Client: The target is an AsnC family transcriptional regulator from Pseudomonadota.

Target sequence: MSENLDRIDVSLLRLLQKNGRMANAELAQEANISAATCHRRVQRLMTEGYVRDVRAQLEPAELGFGTLALVGVVLDRSTPDSFGLFEQAVHNIRTILDCYLVAGDFDYFLKIRVKDMADFNRFHASRLIALPGVRQTRTFFVMKEVVDGRPLPL

Starting binder: GIREAVREFVQLIFEKQDQPYIDGIFEIDLDDPEIGEKFSQLVEKYGDQSEELFALFAQLFKEFAAQ

Structure prediction before any mutation:
């Protein structure tokens, strides 16, 4: 349990992770608190940043994003700004769903969803190798997503 | 056909790459000019069979790694 959160707060976070569309009255009932208390607590959880946003979880394969690739990127570290320039460029590429600065043999890992391997090949050839400072990429096609989007174990 | 084409491509990967299959993940070094060109030809030719193409990649990478 977080030192800044009480048991009611954690209960509300658990419920919101299961159903972010839950009406305040139902949320209050499930947490065994008044509607007024629930409203205030949820608003505080949002304004203090514990709830970052509320979004639908989509099924990528049903929407034409059936191929998942992870890309390791190694930058040419010849200038002080190499990492900043790369990160700025990544922000402008909607196909890159996640970008992680990592420790190890790669500088970044990217999570990319596209229609199929042909689409990935075109994206790689036109966008990935053109990103600033890219010295090397390694492409890992994911066969199976054994666990995806699991709620935090509060 | 498609199976023979994928097999030939996977054979090239195992000849040029070190450990291109680990634990259900297959790696294709698209930065290599020969691999990149052959991959492009393969995915464009069989693009209408994308599910079968992916399944054959997964199957044949696993088979080659077991040898």
């Amino acid at each position: 349990m977080s030192e800044n959160l009480d048991r009611i707060d954690v209960s509300l976070l658990r419920l919101l992770q299961k159903n972010g569309r839950m009406a305040n009255a139902e949320l209050a009932q499930e947490a065994n608190i008044s509607a007024a208390t629930c409203h205030r607590r949820v608003q505080r959880l949002m304004t203090e940043g514990y709830v970052r946003d509320v979004r639908a979880q989509l099924e990528p394969a049903e929407l034409g994003f059936g191929t998942l690739a992870l890309v390791g990127v190694v930058l040419d570290r010849s200038t002080p700004d190499s990492f900043g320039l790369f990160e700025q460029a990544v922000h402008n590429i909607r196909t890159i769903l996640d970008c992680y600065l990592v420790a190890g043999d790669f500088d970044y890992f990217l999570k990319i969803r596209v229609k199929d391997m042909a689409d990935f090949n075109r994206f790689h050839a036109s966008r990935l190798i053109a990103l600033p400072g890219v010295r090397q990429t390694r492409t890992f096609f994911v066969m199976k997503e054994v666990v995806d989007g699991r709620p935090l174990p509060l | 056909g498609i199976r023979e084409a994928v097999r030939e491509f996977v054979q090239l990967i195992f000849e040029k790459q070190d450990q291109p299959y680990i634990d259900g993940i297959f790696e294709i070094d698209l930065d290599d000019p020969e691999i990149g060109e052959k991959f492009s030809q393969l995915v464009e030719k069989y693009g209408d069979q994308s599910e079968e193409l992916f399944a054959l990649f997964a199957q044949l990478f696993k088979e080659f790694a077991a040898q």

Consultant: Every structure and binding effect discussed here is computed, not measured.

Client: The first step changes the binder's Ile25 to Asp and Asp31 to Gln. Ile25, on the strand, rests against target Phe140; Asp31, in a loop, hydrogen-bonds to target His124 and Thr137. Would you call the result stronger or weaker?

Consultant: Weaker, as predicted, with no reliable placement on the target. A charge may suit the aromatic ring poorly, or the longer Gln may misplace the hydrogen bonds. The starting design remains the baseline.

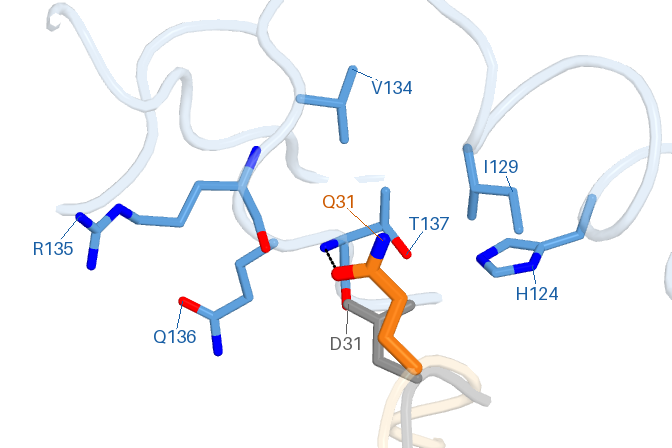
Asp31 to Gln near target His124 and Thr137, with the old side chain gray, the new one orange and the target blue. Throughout, dashed lines are the polar contacts of just the one model drawn; the text follows the consensus of the predictions, so the two can differ.

Client: Tell me whether Tyr21 to Phe with Ser40 to Gly affects binding. Loop residue Tyr21 grazes target Met143, and Ser40, in helix 2, hydrogen-bonds to target Asn121.

Consultant: It seems to: predicted binding weakens greatly, and the pose becomes uncertain. Both replacements remove a hydroxyl, and Gly may also destabilize the helix.

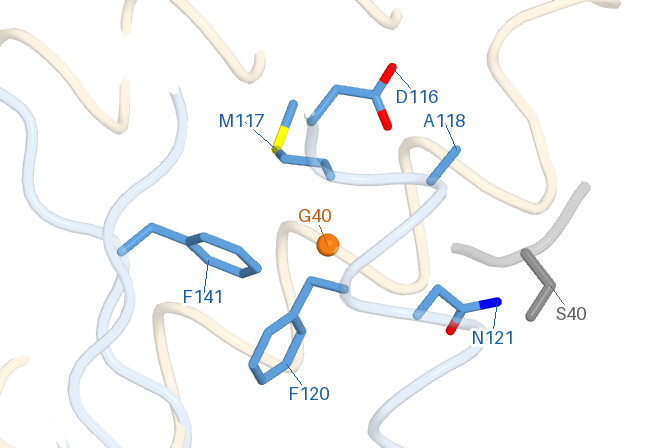
Ser40 to Gly, overlaid on the earlier pose, near target Asn121.

Client: Ile28 pairs its backbone with target Thr139 and leans on target Phe141. Phe39 contacts the target's Met117, Asn121 and Phe141. With Ile28 to Glu and Phe39 to Met, is binding tightened or loosened?

Consultant: Much loosened, by the look of the prediction, which yields no dependable pose. Burying a carboxylate beside Phe141 could be costly, as could losing the binder's flat ring.

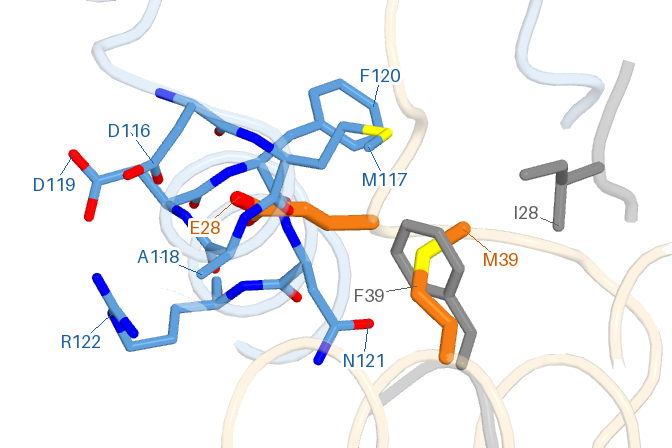
Phe39 to Met and Ile28 to Glu, overlaid on the earlier pose, with target Met117, Phe120 and Asn121.

Client: Next come Ile28 to His and Val43 to Phe. Besides Ile28's strand contacts, this involves Val43's fit against target Met117 and Ala118. Does the variant bind more tightly than the baseline?

Consultant: No, it is modelled as binding far less tightly, without a trustworthy pose. His is more polar than Ile, and Phe may overfill the space against the target's helix.

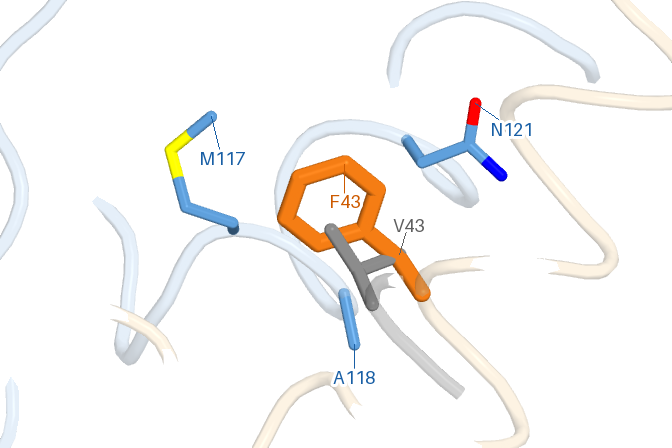
Val43 to Phe beside target Met117, Ala118 and Asn121.

Client: Ser40 hydrogen-bonds to target Asn121, and Ser50, in helix 3, touches target Asp116. Is it correct that Ser40 to Asn with Ser50 to Glu outperforms the baseline?

Consultant: Incorrect; it is predicted to underperform, and its placement is unclear. Glu may repel Asp116, or Asn may be too long to preserve the hydrogen bond.

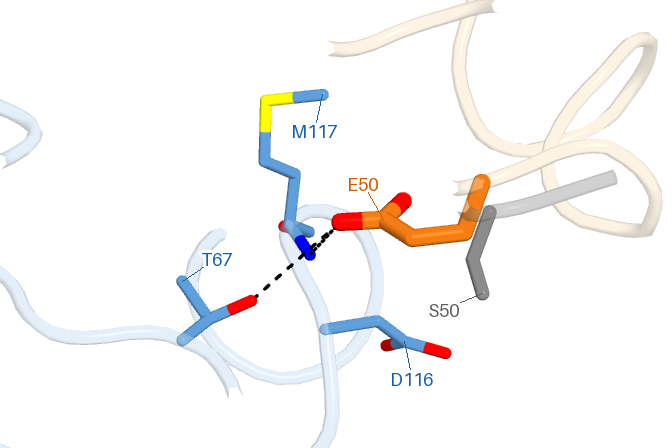
Ser50 to Glu near target Asp116 and Met117.

Client: Would Val43 to Tyr with Ala58 to Leu compromise the hold? Val43 meets target Met117 and Ala118, and Ala58 meets target Met143.

Consultant: Yes, severely, according to the prediction, and no convincing pose emerges. Both add bulk, so crowding is plausible. Each aromatic tried at binder position 43 fares badly, though neither comes alone.

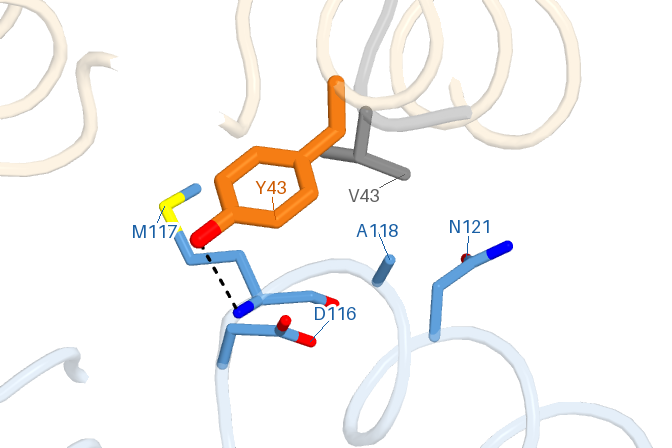
Val43 to Tyr beside target Met117, Ala118 and Asn121.

Client: Take Ile25 to Met and Lys62 to Glu. Ile25 lies against target Phe140, while Lys62, in helix 3, has no lasting target contact. Stronger or weaker?

Consultant: Much stronger, in the prediction. Met25 reaches the target's Phe140, Phe141 and Val142, and Glu62 touches target Met143, although Asp31 loses its bond to target His124. A long, flexible, nonpolar side chain may cover the target's strand better, but the credit cannot be divided. Both replacements enter the baseline.

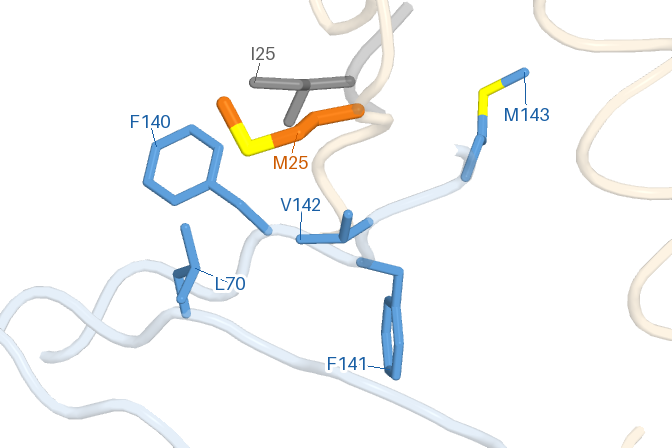
Ile25 to Met beside target Phe140, Phe141 and Val142.

Client: Tell me whether Arg3 to Pro with Phe61 to His affects binding. These helix residues have no steady target contact.

Consultant: It seems to: computed binding weakens sharply. Neither new residue engages the target. The binder's Asp29 gains a salt bridge to target Arg138, but its Met25 and Phe26 lose side-chain contact with target Phe141, and Phe26 leaves target Met117. An indirect shift in the fold could be responsible.

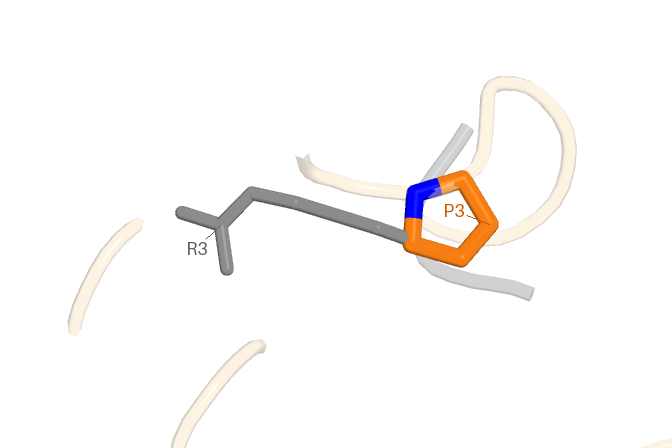
Arg3 to Pro, with no target residue close enough to draw.

Client: With Gly47 to Ala and Phe61 to His, is binding tightened or loosened? Neither loop residue Gly47 nor Phe61 holds onto the target.

Consultant: Seemingly neither, in the model, so the baseline stays. Both positions remain out of contact. Binder Glu44 gains a salt bridge to target Arg122, while Met25 slips from target Phe141 and Glu62 from target Met143, perhaps an even trade. His61 is evidently not always costly.

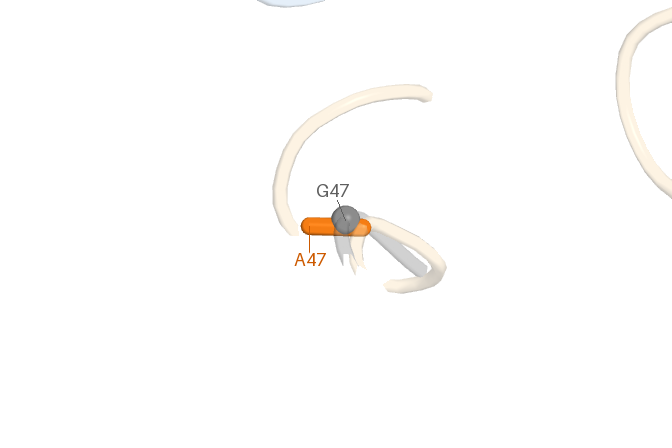
Gly47 to Ala, with no target residue within drawing range.

Client: Phe39 sits against the target's Met117, Asn121 and Phe141, and Ser50 against its Asp116. Does Phe39 to Leu with Ser50 to Gly bind more tightly?

Consultant: No, less tightly, as modelled. Leu39 keeps only Asn121, Gly50 just brushes Asp116, and binder Leu53 loses Met117. The smaller side chains probably leave the patch around Met117 underfilled.

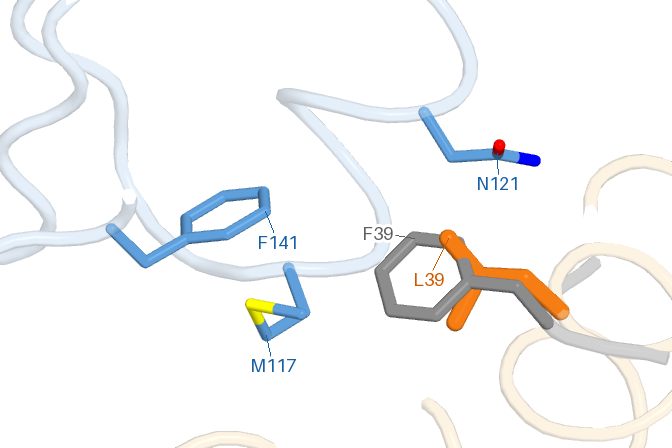
Phe39 to Leu near target Met117, Asn121 and Phe141.

Client: Phe26 on the strand and Phe54 in helix 3 both contact the target's Met117, Phe141 and Met143. Is it correct that Phe26 to Met with Phe54 to Asn outperforms the baseline?

Consultant: Incorrect; the prediction has it underperforming. Met26 keeps the backbone bond to Phe141 but loses Met117, Asn54 only skims the target, and the binder's Tyr21, Met25 and Leu53 shed contacts too. This greasy surface seems to prefer broad rings, and a new salt bridge from Asp29 to target Arg138 does not compensate.

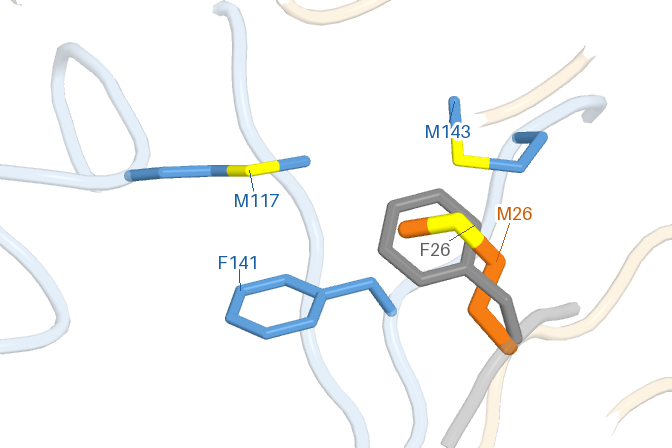
Phe26 to Met among target Met117, Phe141 and Met143.

Client: Would Gln11 to Lys with Gly47 to Ala compromise the hold? Neither Gln11, in helix 1, nor Gly47 steadily touches the target.

Consultant: Unlikely; the hold is expected to tighten. Lys11 makes no contact, Ala47 lightly touches target Asp116, and Glu44 again bridges to target Arg122, while Met25 loses target Phe141. Ala may steady the loop, but it brought no net gain alongside His61, so the cause is unsettled. Both replacements join the baseline.

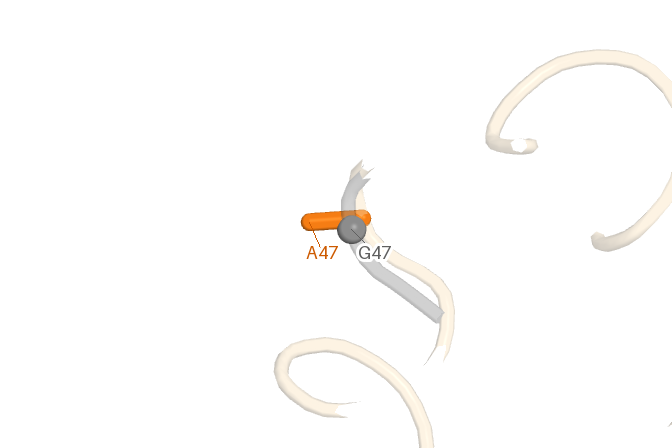
Gly47 to Ala, with no target residue near enough to show.

Client: Asp23, in a loop, and Glu37, in helix 2, lack steady target contacts. Would Asp23 to Glu with Glu37 to Ala give a stronger or weaker binder?

Consultant: Neither; predicted binding is comparable. The new residues also stay off the target, which probably explains the indifference. They are not kept.

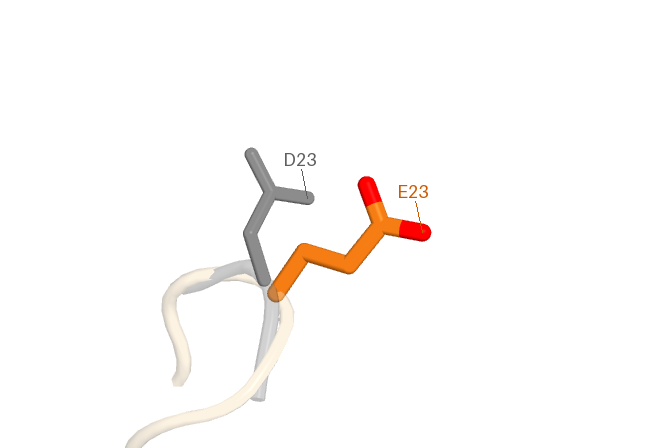
Asp23 to Glu, with no target residue close enough to draw.

Client: Tell me whether Glu37 to Ala with Leu56 to Ala affects binding. Leu56, in helix 3, likewise has no regular target contact.

Consultant: It doesn't appear to in the prediction, and the baseline stands. Neither Ala engages the target, so these side chains seem dispensable for the modelled interface.

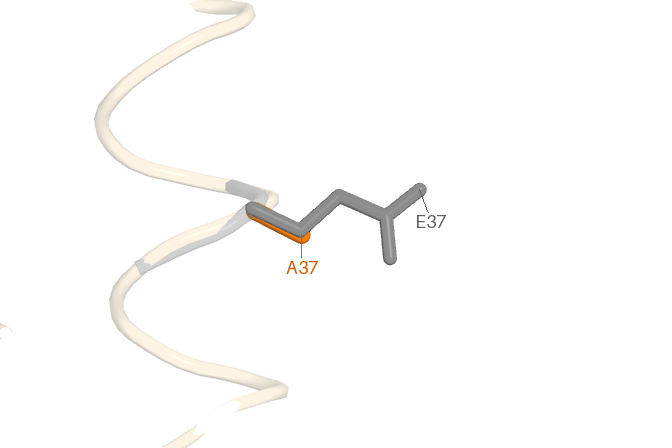
Glu37 to Ala, with no target residue within drawing range.

Client: With Arg3 to Pro and Ser50 to Pro, is binding tightened or loosened? Arg3 is clear of the target, and Ser50 touches its Asp116.

Consultant: Neither, as computed, so nothing is adopted. Pro50 keeps that contact, perhaps because it is compact and uncharged. Asp31 regains its bond to target His124, while Glu44 loses its bridge to target Arg122. Pro3, like His61, is tolerated in another pairing, so the contacts leave their earlier joint loss only partly explained.

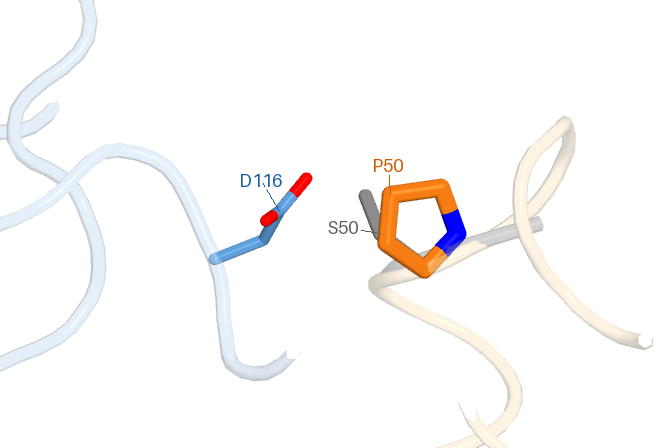
Ser50 to Pro beside target Asp116.

Client: Ile28 meets target Thr139 and Phe141, and Asp31 hydrogen-bonds to the side chain and backbone of target Thr137. Does Ile28 to Asn with Asp31 to Gln bind more tightly?

Consultant: No, far less tightly in the prediction, with no credible pose. Every polar replacement of Ile28 accompanies a large loss, suggesting that it needs to be nonpolar, though Gln31 also appears only in losing variants.

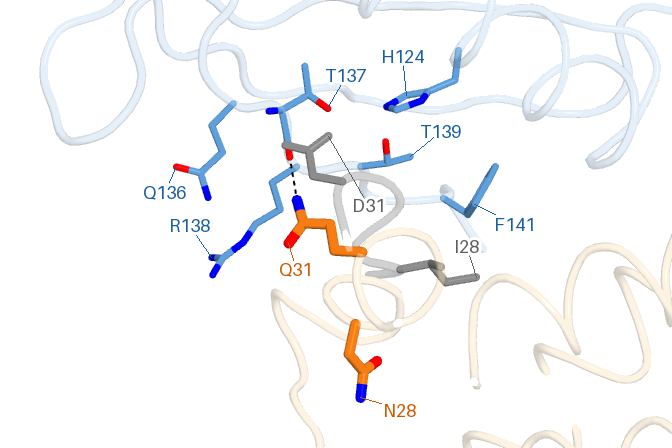
Asp31 to Gln and Ile28 to Asn near target Thr137, Thr139 and Phe141.

Client: Which design comes out best overall?

Consultant: The one carrying Gln11 to Lys, Ile25 to Met, Gly47 to Ala and Lys62 to Glu. It is predicted to bind far better than the start, with a confidently modelled interface.

Final sequence: GIREAVREFVKLIFEKQDQPYIDGMFEIDLDDPEIGEKFSQLVEKYADQSEELFALFAQLFEEFAAQ

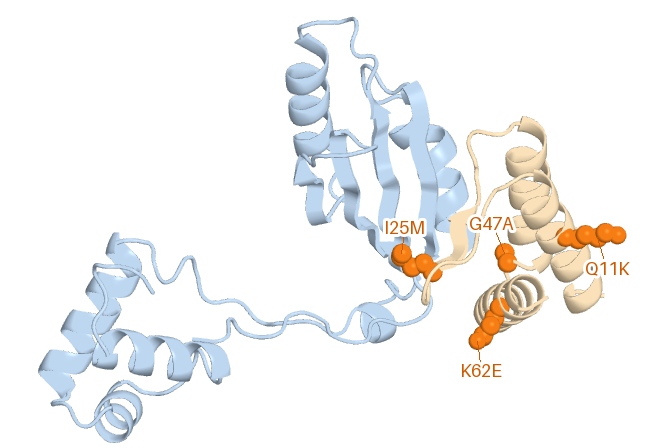
The final complex, with the target pale blue, the binder pale orange and side chains differing from the start as orange spheres.

Client: What does this target want from a binder?

Consultant: The predictions favor a strand whose backbone pairs with the target's Thr139, Phe141 and Met143, plus nonpolar cover for its Met117, Phe141 and Met143. On the binder, that means aromatic rings at 26, 39 and 54, Ile at 28, and Met at 25 over target Phe140 and Val142, with Leu53 and Phe57 also against Met117.

Around that core, they favor compact residues at binder positions 43, 50 and 58, Asp31 bonding to target Thr137, Ser40 to target Asn121, and Glu27 to target Arg138. The bridge from Glu44 to target Arg122 seems optional.

They argue against polar side chains at 25, 28 or 54, extra bulk at 43 or 58, Gly at 40 or 50, and a negative charge facing target Asp116. Since every step pairs two replacements, these individual preferences remain inferences.